# Mutating a nanobody against a DUF1540 domain-containing protein

The target is a DUF1540 domain-containing protein from Fusobacteriaceae.

Target sequence: MKMSQVLDCDAVNCIYNKDKKCHTLAVNIGDKEPLCDTFMTGASKGGFDDVIGGVGSCKVSECSFNKSYECMSTGVHMSIVGDHVDCKTYHKK

Starting nanobody, numbered sequentially along its chain: EVQLVESGGRLVRTGGSLRLSCAASGFISSIDAVGWFRQAPGKEREVVAAINVKIGRSWHADFVKGRFTISRDNAKNTVYLQMNSLKPEDTAVYYCAAQLSKYSVPSGSPPGYWGQGTQVTVSS

Here is the predicted structure of the unmutated complex.
């Protein structure tokens, strides 16, 4: 089973973000306004240049794509909202 | 801090098997995911496999599909790479790397830690 990939993320201030792509091994989506718990700002970029991260876990049980902490979507779009990053692919059951 | 130590790399013959270990120490609760990477001489480092250490969900690069398996033993704080059906083109230094949680590192710190690598050599 393949992880649902982060197709794009507009949080260009995230240390993992290069060219609106997420260069993590995986992201964790927390509960409430489905938050990217992996989002981090800093003075320099990090991450894994040869990897595009996927949704490693998702706690948002009310999302129709969530099955046992896994995202079953074909991919997710992430967007900055204030000082947080949210999953915009979220779909309430 | 987190320290990662790879072990298990050695000379093996084509068709052989080998298990690499990545032992984590220090603030291990801060680790979200572990990946195995490799770098052959004169080539760019490439990801081999990765695992979310909290729930055990993993993925593997297509070039190792069916031959390599990443796994974890959280009781030992160790991630493994089981390598089967080894080929000469698998010869490389293998590195493990940990992606850390933002809640466990100071702001602006590097987001991950790398081991020093372990050499795998596959001969005909």
């Amino acid at each position: 089973m393949k992880m649902s990939q982060v197709l794009d993320c507009d949080a260009v201030n995230c240390i993992y973000n290069k060219d609106k792509k997420c260069h993590t091994l995986a992201v964790n989506i927390g509960d409430k306004e489905p938050l990217c718990d992996t989002f981090m700002t800093g003075a320099s970029k990090g991450g894994f240049d040869d990897v595009i991260g996927g949704v490693g876990s998702c706690k948002v049980s009310e999302c129709s794509f969530n099955k046992s902490y896994e995202c079953m979507s074909t991919g997710v779009h992430m967007s900055i909202v204030g000082d947080h990053v949210d999953c915009k692919t979220y779909h309430k059951k | 801090e987190v320290q990662l130590v790879e072990s298990g790399g050695r000379l093996v013959r084509t068709g052989g098997s080998l298990r690499l270990s990545c032992a984590a120490s220090g603030f291990i609760s801060s680790i979200d995911a572990v990946g195995w990477f490799r770098q052959a001489p004169g080539k760019e480092r490439e990801v081999v496999a990765a695992i979310n250490v909290k729930i055990g969900r993993s993925w593997h690069a297509d070039f190792v599909k069916g031959r390599f398996t990443i796994s974890r033993d959280n009781a030992k704080n160790t991630v493994y790479l089981q390598m089967n059906s080894l080929k000469p083109e698998d010869t490389a230094v293998y590195y493990c790397a940990a992606q850390l949680s933002k809640y466990s590192v100071p702001s602006g710190s590097p987001p991950g830690y790398w081991g020093q690598g372990t050499q795998v050599t596959v001969s005909s």

The structures here are computed rather than measured, so read every effect on binding as a prediction.

## Trial 1: S29D+I55F+R57K

S29D+I55F+R57K is predicted to boost binding and replaces the starting design as the incumbent, the best design so far. In CDR2, F55 keeps isoleucine's contact with target S57 and extends its ring to target Y69. K57 gives up a hydrogen bond to the target V55 backbone but forms a salt bridge with target E70. Position 29, in CDR1, makes no lasting contact before or after. The CDR2 changes are plausible contributors, although this trial cannot separate the three.

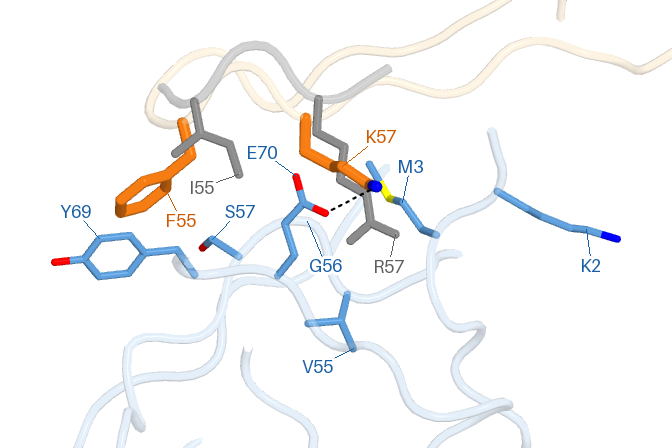
R57K and I55F near target M3, S57, Y69 and E70, with old side chains gray, new ones orange and target residues blue. Only one of the repeated predictions is pictured each time, with dashes for its possible hydrogen bonds; a bond that most other predictions lack is treated as absent in the text.

## Trial 2: Q99E

Q99E scores below the incumbent and is dropped. This CDR3 glutamine hydrogen-bonds to the backbone of target L25 and A26. Glutamate keeps the first bond and adds one to target T24, but loses the second. An amide can both donate and accept hydrogen bonds, whereas a carboxylate only accepts and is costly to bury, which may explain the decline.

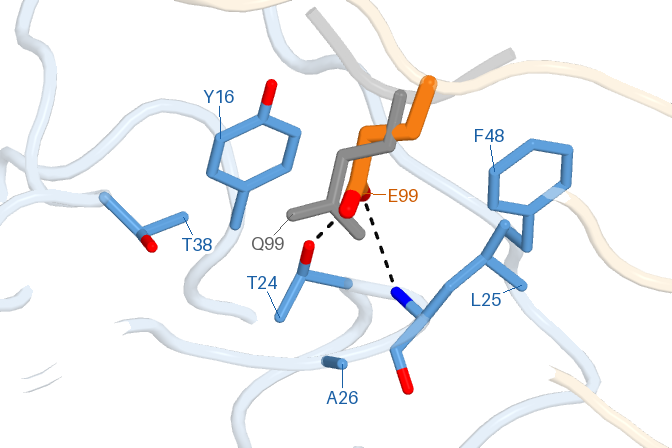
Q99E beside target T24, L25, A26 and F48.

## Trial 3: D32S+S58L

With D32S+S58L, predicted binding is essentially unchanged, and the incumbent stays. In CDR1, D32 only grazes target N28, and serine has no regular partner. In CDR2, S58 brushes target M1 and M3, and leucine only the former. Both positions appear peripheral in this design.

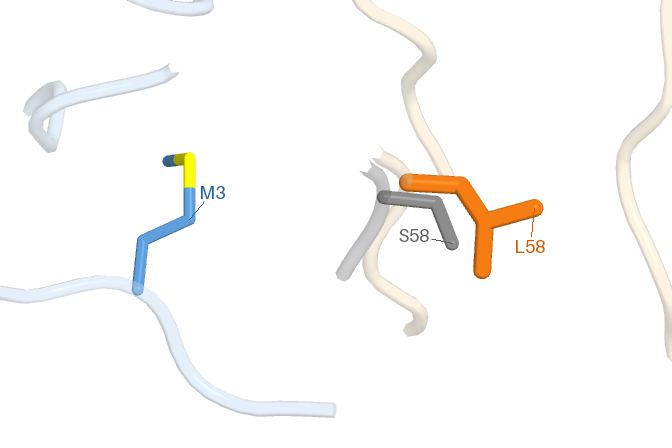
S58L near target M3.

## Trial 4: K57R

Reverting with K57R scores about level with the incumbent, so lysine remains. Either positive side chain pairs with target E70, while a secondary contact moves from target M3 to G56. This suggests that the gain in trial 1 owes little to lysine.

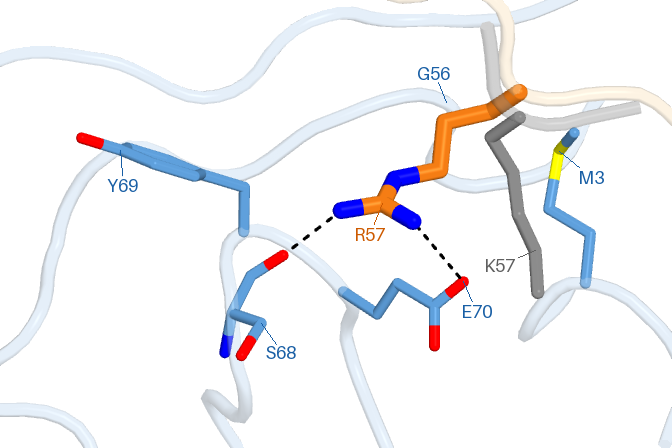
K57R with target M3, G56 and E70.

## Trial 5: A97Y+S101T

A97Y+S101T makes no clear difference to predicted binding and is not kept. Framework A97 rests against target F48, and tyrosine also reaches target L25. In CDR3, T101 loses serine's faint contact with target M40, while Q99 stops packing against target T24. Gains and losses may offset each other.

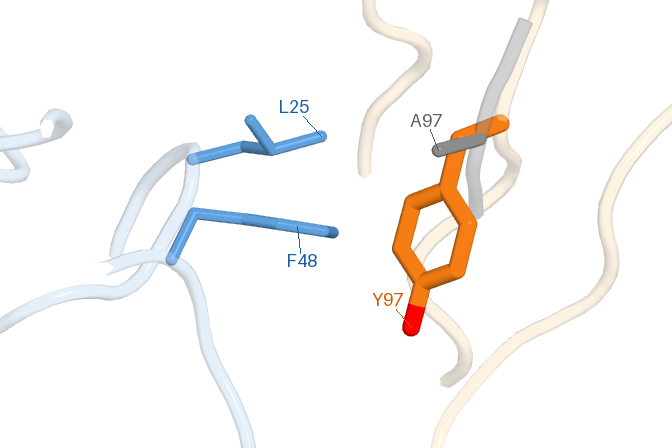
A97Y next to target L25 and F48.

## Trial 6: N52F+G112D

The N52F+G112D variant is predicted to bind about as well as the incumbent, which stands. In CDR2, F52 trades asparagine's hydrogen bond with target N28 for packing against target A26. In CDR3, D112 reaches target F48, where glycine has no stable contact. A charged group is a poor partner for that nonpolar ring, so the added contact may be worth little.

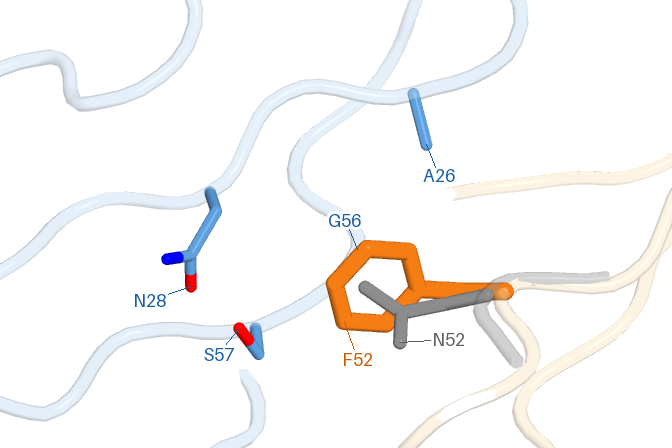
N52F among target A26, N28 and G56.

## Trial 7: V34M+P111L

V34M+P111L is predicted to diminish binding and is discarded. Position 34, in CDR1, only skims target L25 with either side chain. In CDR3, L111 keeps proline's contact with target I15 and exchanges target G46 for Y16. Elsewhere, binder A50 and W59 lose contacts with target L25, and binder K54 approaches the like-charged target K59. These indirect shifts could account for the loss, but cannot be assigned to either mutation.

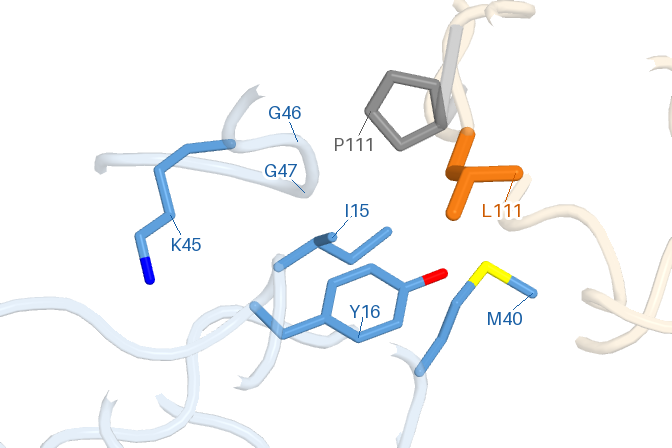
P111L near target I15, Y16 and G46.

## Trial 8: F55Y+Y103G

F55Y+Y103G roughly ties with the incumbent and is not carried forward. Like phenylalanine, Y55 lies against target S57 and Y69, so either ring seems acceptable. In CDR3, Y103G removes only a glancing contact with target D37, although neighboring binder K102 also loses its packing there.

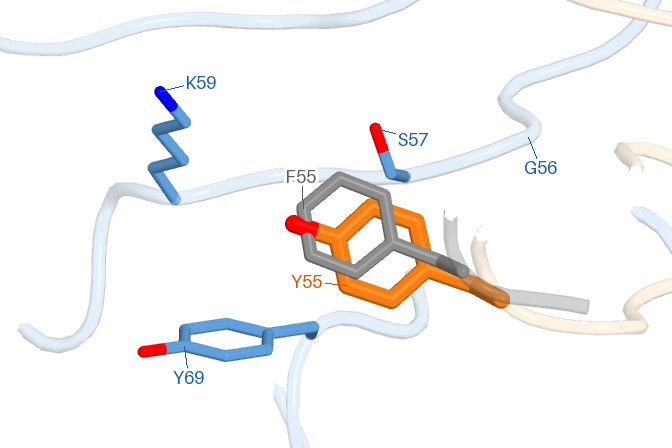
F55Y beside target S57 and Y69.

## Trial 9: Q99M+V105M+P111M

The triple mutant Q99M+V105M+P111M is predicted to bind worse, leaving the incumbent in place. All three sit in CDR3. M99 lies against target T24, L25 and F48 but loses both of glutamine's backbone hydrogen bonds. M105 keeps valine's contact with target M40, and M111 lets go of target I15. As with Q99E, disrupted hydrogen bonding is a reasonable suspect, though it is not isolated here.

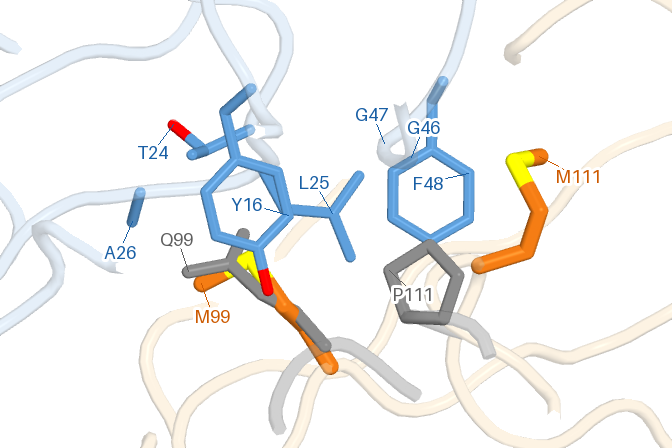
Q99M and P111M with target T24, L25, A26, G46 and F48.

## Trial 10: P111A

P111A alone scores about the same as the incumbent, so proline stays. Alanine gives up the packing against target I15 and G46, making only light contact with target G46, G47 and F48. Proline's contacts thus look dispensable. The losses in trials 7 and 9 more likely reflect extra bulk here or the accompanying mutations.

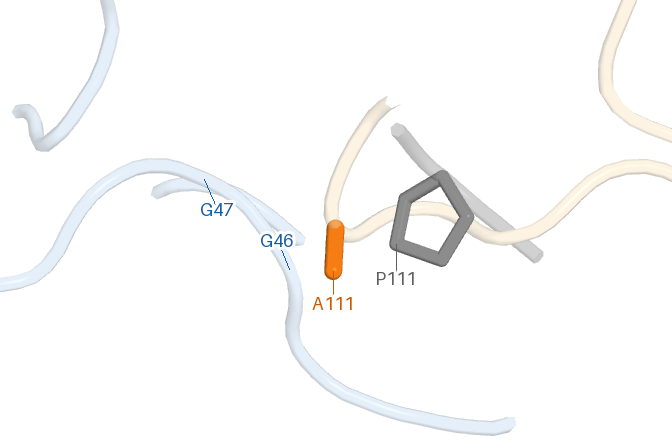
P111A near target G46 and G47, with the old binder superimposed on the new pose.

## Trial 11: A50I+G112V

A50I+G112V scores above the incumbent and takes its place. In CDR2, I50 presents a larger hydrophobic side chain to target L25, while V112 meets target F48, which glycine does not steadily reach. Aspartate also touches that ring in trial 6, but valine is a closer chemical match. Framework R45 gains a salt bridge with target D50, and binder K102 and Y103 gain hydrogen bonds, although binder N52 and W59 lose contacts. Better hydrophobic packing is a plausible cause, with each mutation's share unknown.

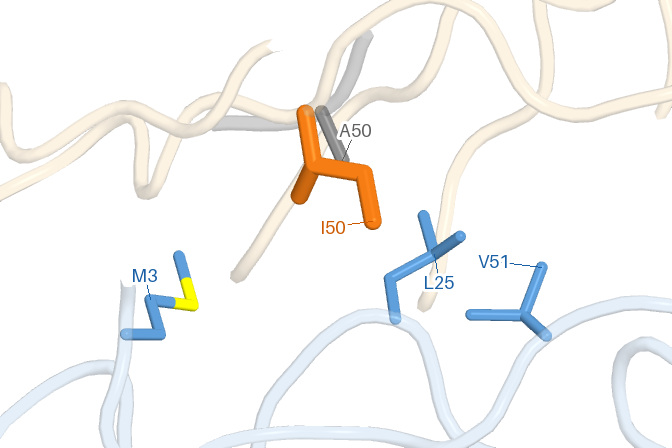
A50I among target M3, L25 and V51.

## Trial 12: I50W+L100V

I50W+L100V is predicted to bind worse than the new incumbent and is set aside. Tryptophan touches target M3 and A26 as well as L25, yet framework F37 loses its packing against target L25 and D50. In CDR3, V100 loses only a marginal contact with target Y16. The large ring may crowd its neighbors, so more contacts at one position need not improve the whole interface.

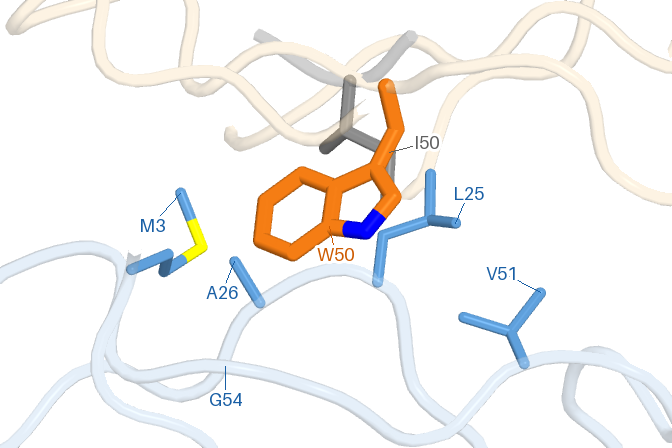
I50W with target M3, L25 and A26.

## Trial 13: K57R

K57R, tried on the current incumbent, is predicted to boost binding and is adopted. Arginine retains the salt bridge with target E70 and now hydrogen-bonds to the backbone of target S68 and Y69, as its broad guanidinium group allows. Binder W59 also regains target M3. The same mutation is neutral in trial 4, where these backbone bonds are absent, so A50I+G112V may have shifted the fit in arginine's favor.

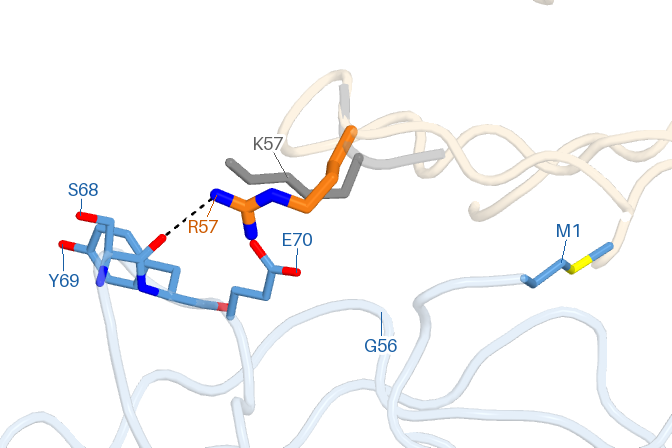
K57R beside target S68, Y69 and E70.

## Trial 14: D32S+I50M+W59I

D32S+I50M+W59I scores far below the incumbent and is rejected. Binder D32 now hydrogen-bonds to target N28, a bond serine loses. In CDR2, W59 spans target M1, K2, M3 and G56, whereas isoleucine reaches only M3. Binder M50 loses target M1, and binder R57 loses its bonds to target S68 and Y69. Reduced coverage of the target's N-terminus probably contributes, but several supports go at once.

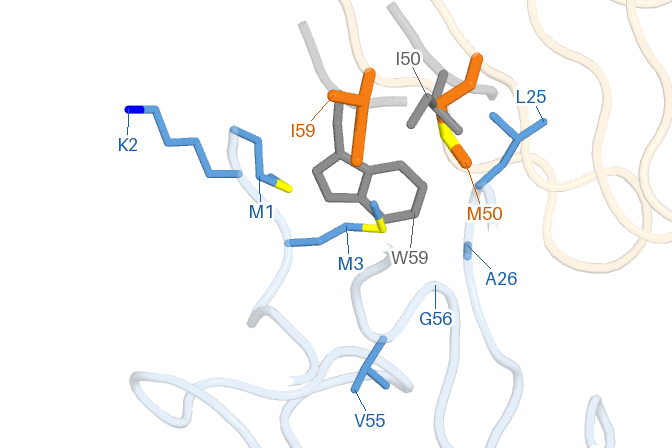
W59I and I50M near target M1, K2, M3, L25 and G56.

## Trial 15: D32A+R57W+L100H

D32A+R57W+L100H is predicted to diminish binding sharply, and the incumbent holds. Binder W57 merely leans on target S57, forfeiting arginine's salt bridge and backbone hydrogen bonds. Binder A32 cannot keep the bond to target N28. H100 gains a backbone hydrogen bond with target Y16 and contact with target M40, but these apparently fail to replace the lost polar interactions.

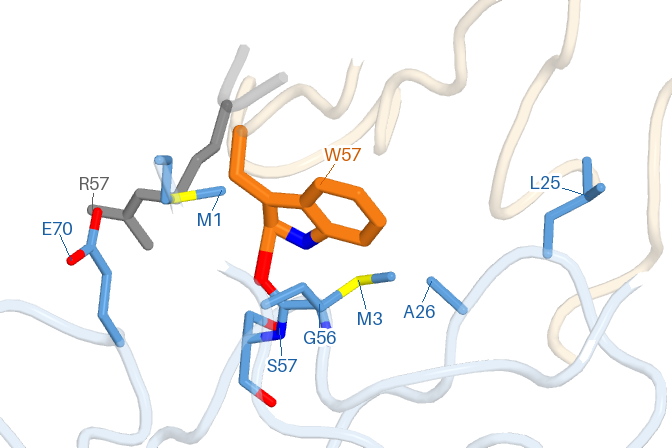
R57W with target G56, S57 and E70.

## Trial 16: I50A+F55I

Restoring two starting residues with I50A+F55I scores below the incumbent, so neither is kept. Binder A50 still touches target L25 but no longer M1 or M3, and binder I55 loses target Y69. The salt bridge between binder R45 and target D50 also disappears. The result supports the larger pair of side chains without showing which matters more.

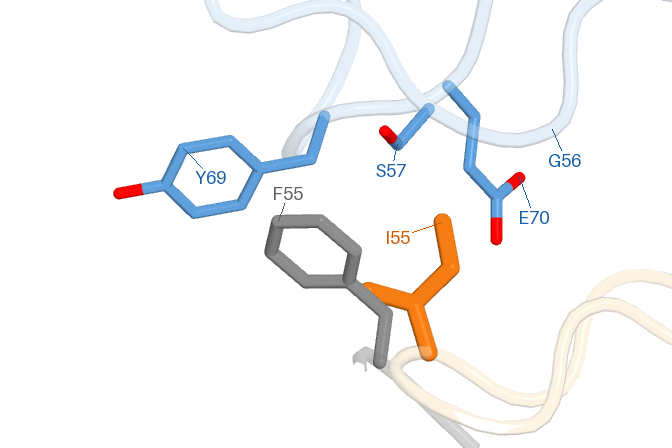
F55I near target G56, S57 and Y69.

## Trial 17: D32N+F55I+Q99E

The D32N+F55I+Q99E variant is predicted to bind far worse and is dropped. N32 preserves the hydrogen bond to target N28, and I55 this time touches both target S57 and Y69. E99 again loses the target A26 backbone bond, along with packing against target F48, while binder R57 loses its bond to target Y69. Q99E is unfavorable alone in trial 2 and probably contributes, but the contacts do not fully explain so large a fall.

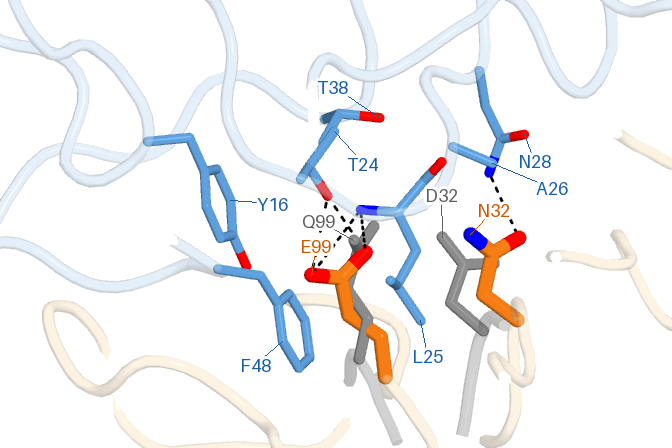
Q99E and D32N with target T24, L25, A26, N28 and F48.

## The final design

The overall best is the incumbent from trial 13. It carries S29D+A50I+I55F+G112V, with position 57 back at its original arginine. It is predicted to bind far better than the starting design, and its interface is modeled with confidence.

Final sequence: EVQLVESGGRLVRTGGSLRLSCAASGFIDSIDAVGWFRQAPGKEREVVAIINVKFGRSWHADFVKGRFTISRDNAKNTVYLQMNSLKPEDTAVYYCAAQLSKYSVPSGSPPVYWGQGTQVTVSS

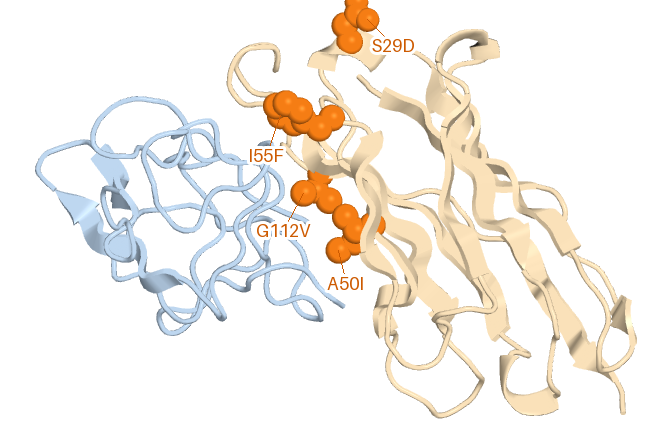
The whole final complex, with the target pale blue, the binder pale orange and side chains that differ from the start as orange spheres.

## What this target wants from a binder

The predictions favor hydrophobic coverage of target L25 and F48. Binder A33, F37 and I50 meet the leucine, while F37, A97, V112 and W114 surround the phenylalanine. Branched, medium-sized side chains at binder positions 50 and 112 do well as a pair. Aromatic residues extend the interface, with phenylalanine or tyrosine at binder position 55 against target Y69, and binder W59 across the target's N-terminus.

Single mutations give the clearest evidence for two polar positions in the binder. Position 99 favors glutamine, which bonds to the backbone of target L25 and A26. Position 57 favors a positive charge facing target E70, preferably arginine once I50 and V112 are present. Binder D32, R45, N52, K102 and Y103 add polar contacts whose individual value is untested.

The predictions argue most directly against glutamate at binder position 99. Combined mutations also caution against methionine there, tryptophan at 50 or 57, a smaller residue at 59, and leucine or methionine at 111. Overall, they favor adding moderate hydrophobic bulk while preserving the hydrogen bonds that Q99 and R57 make to the target's loop backbone.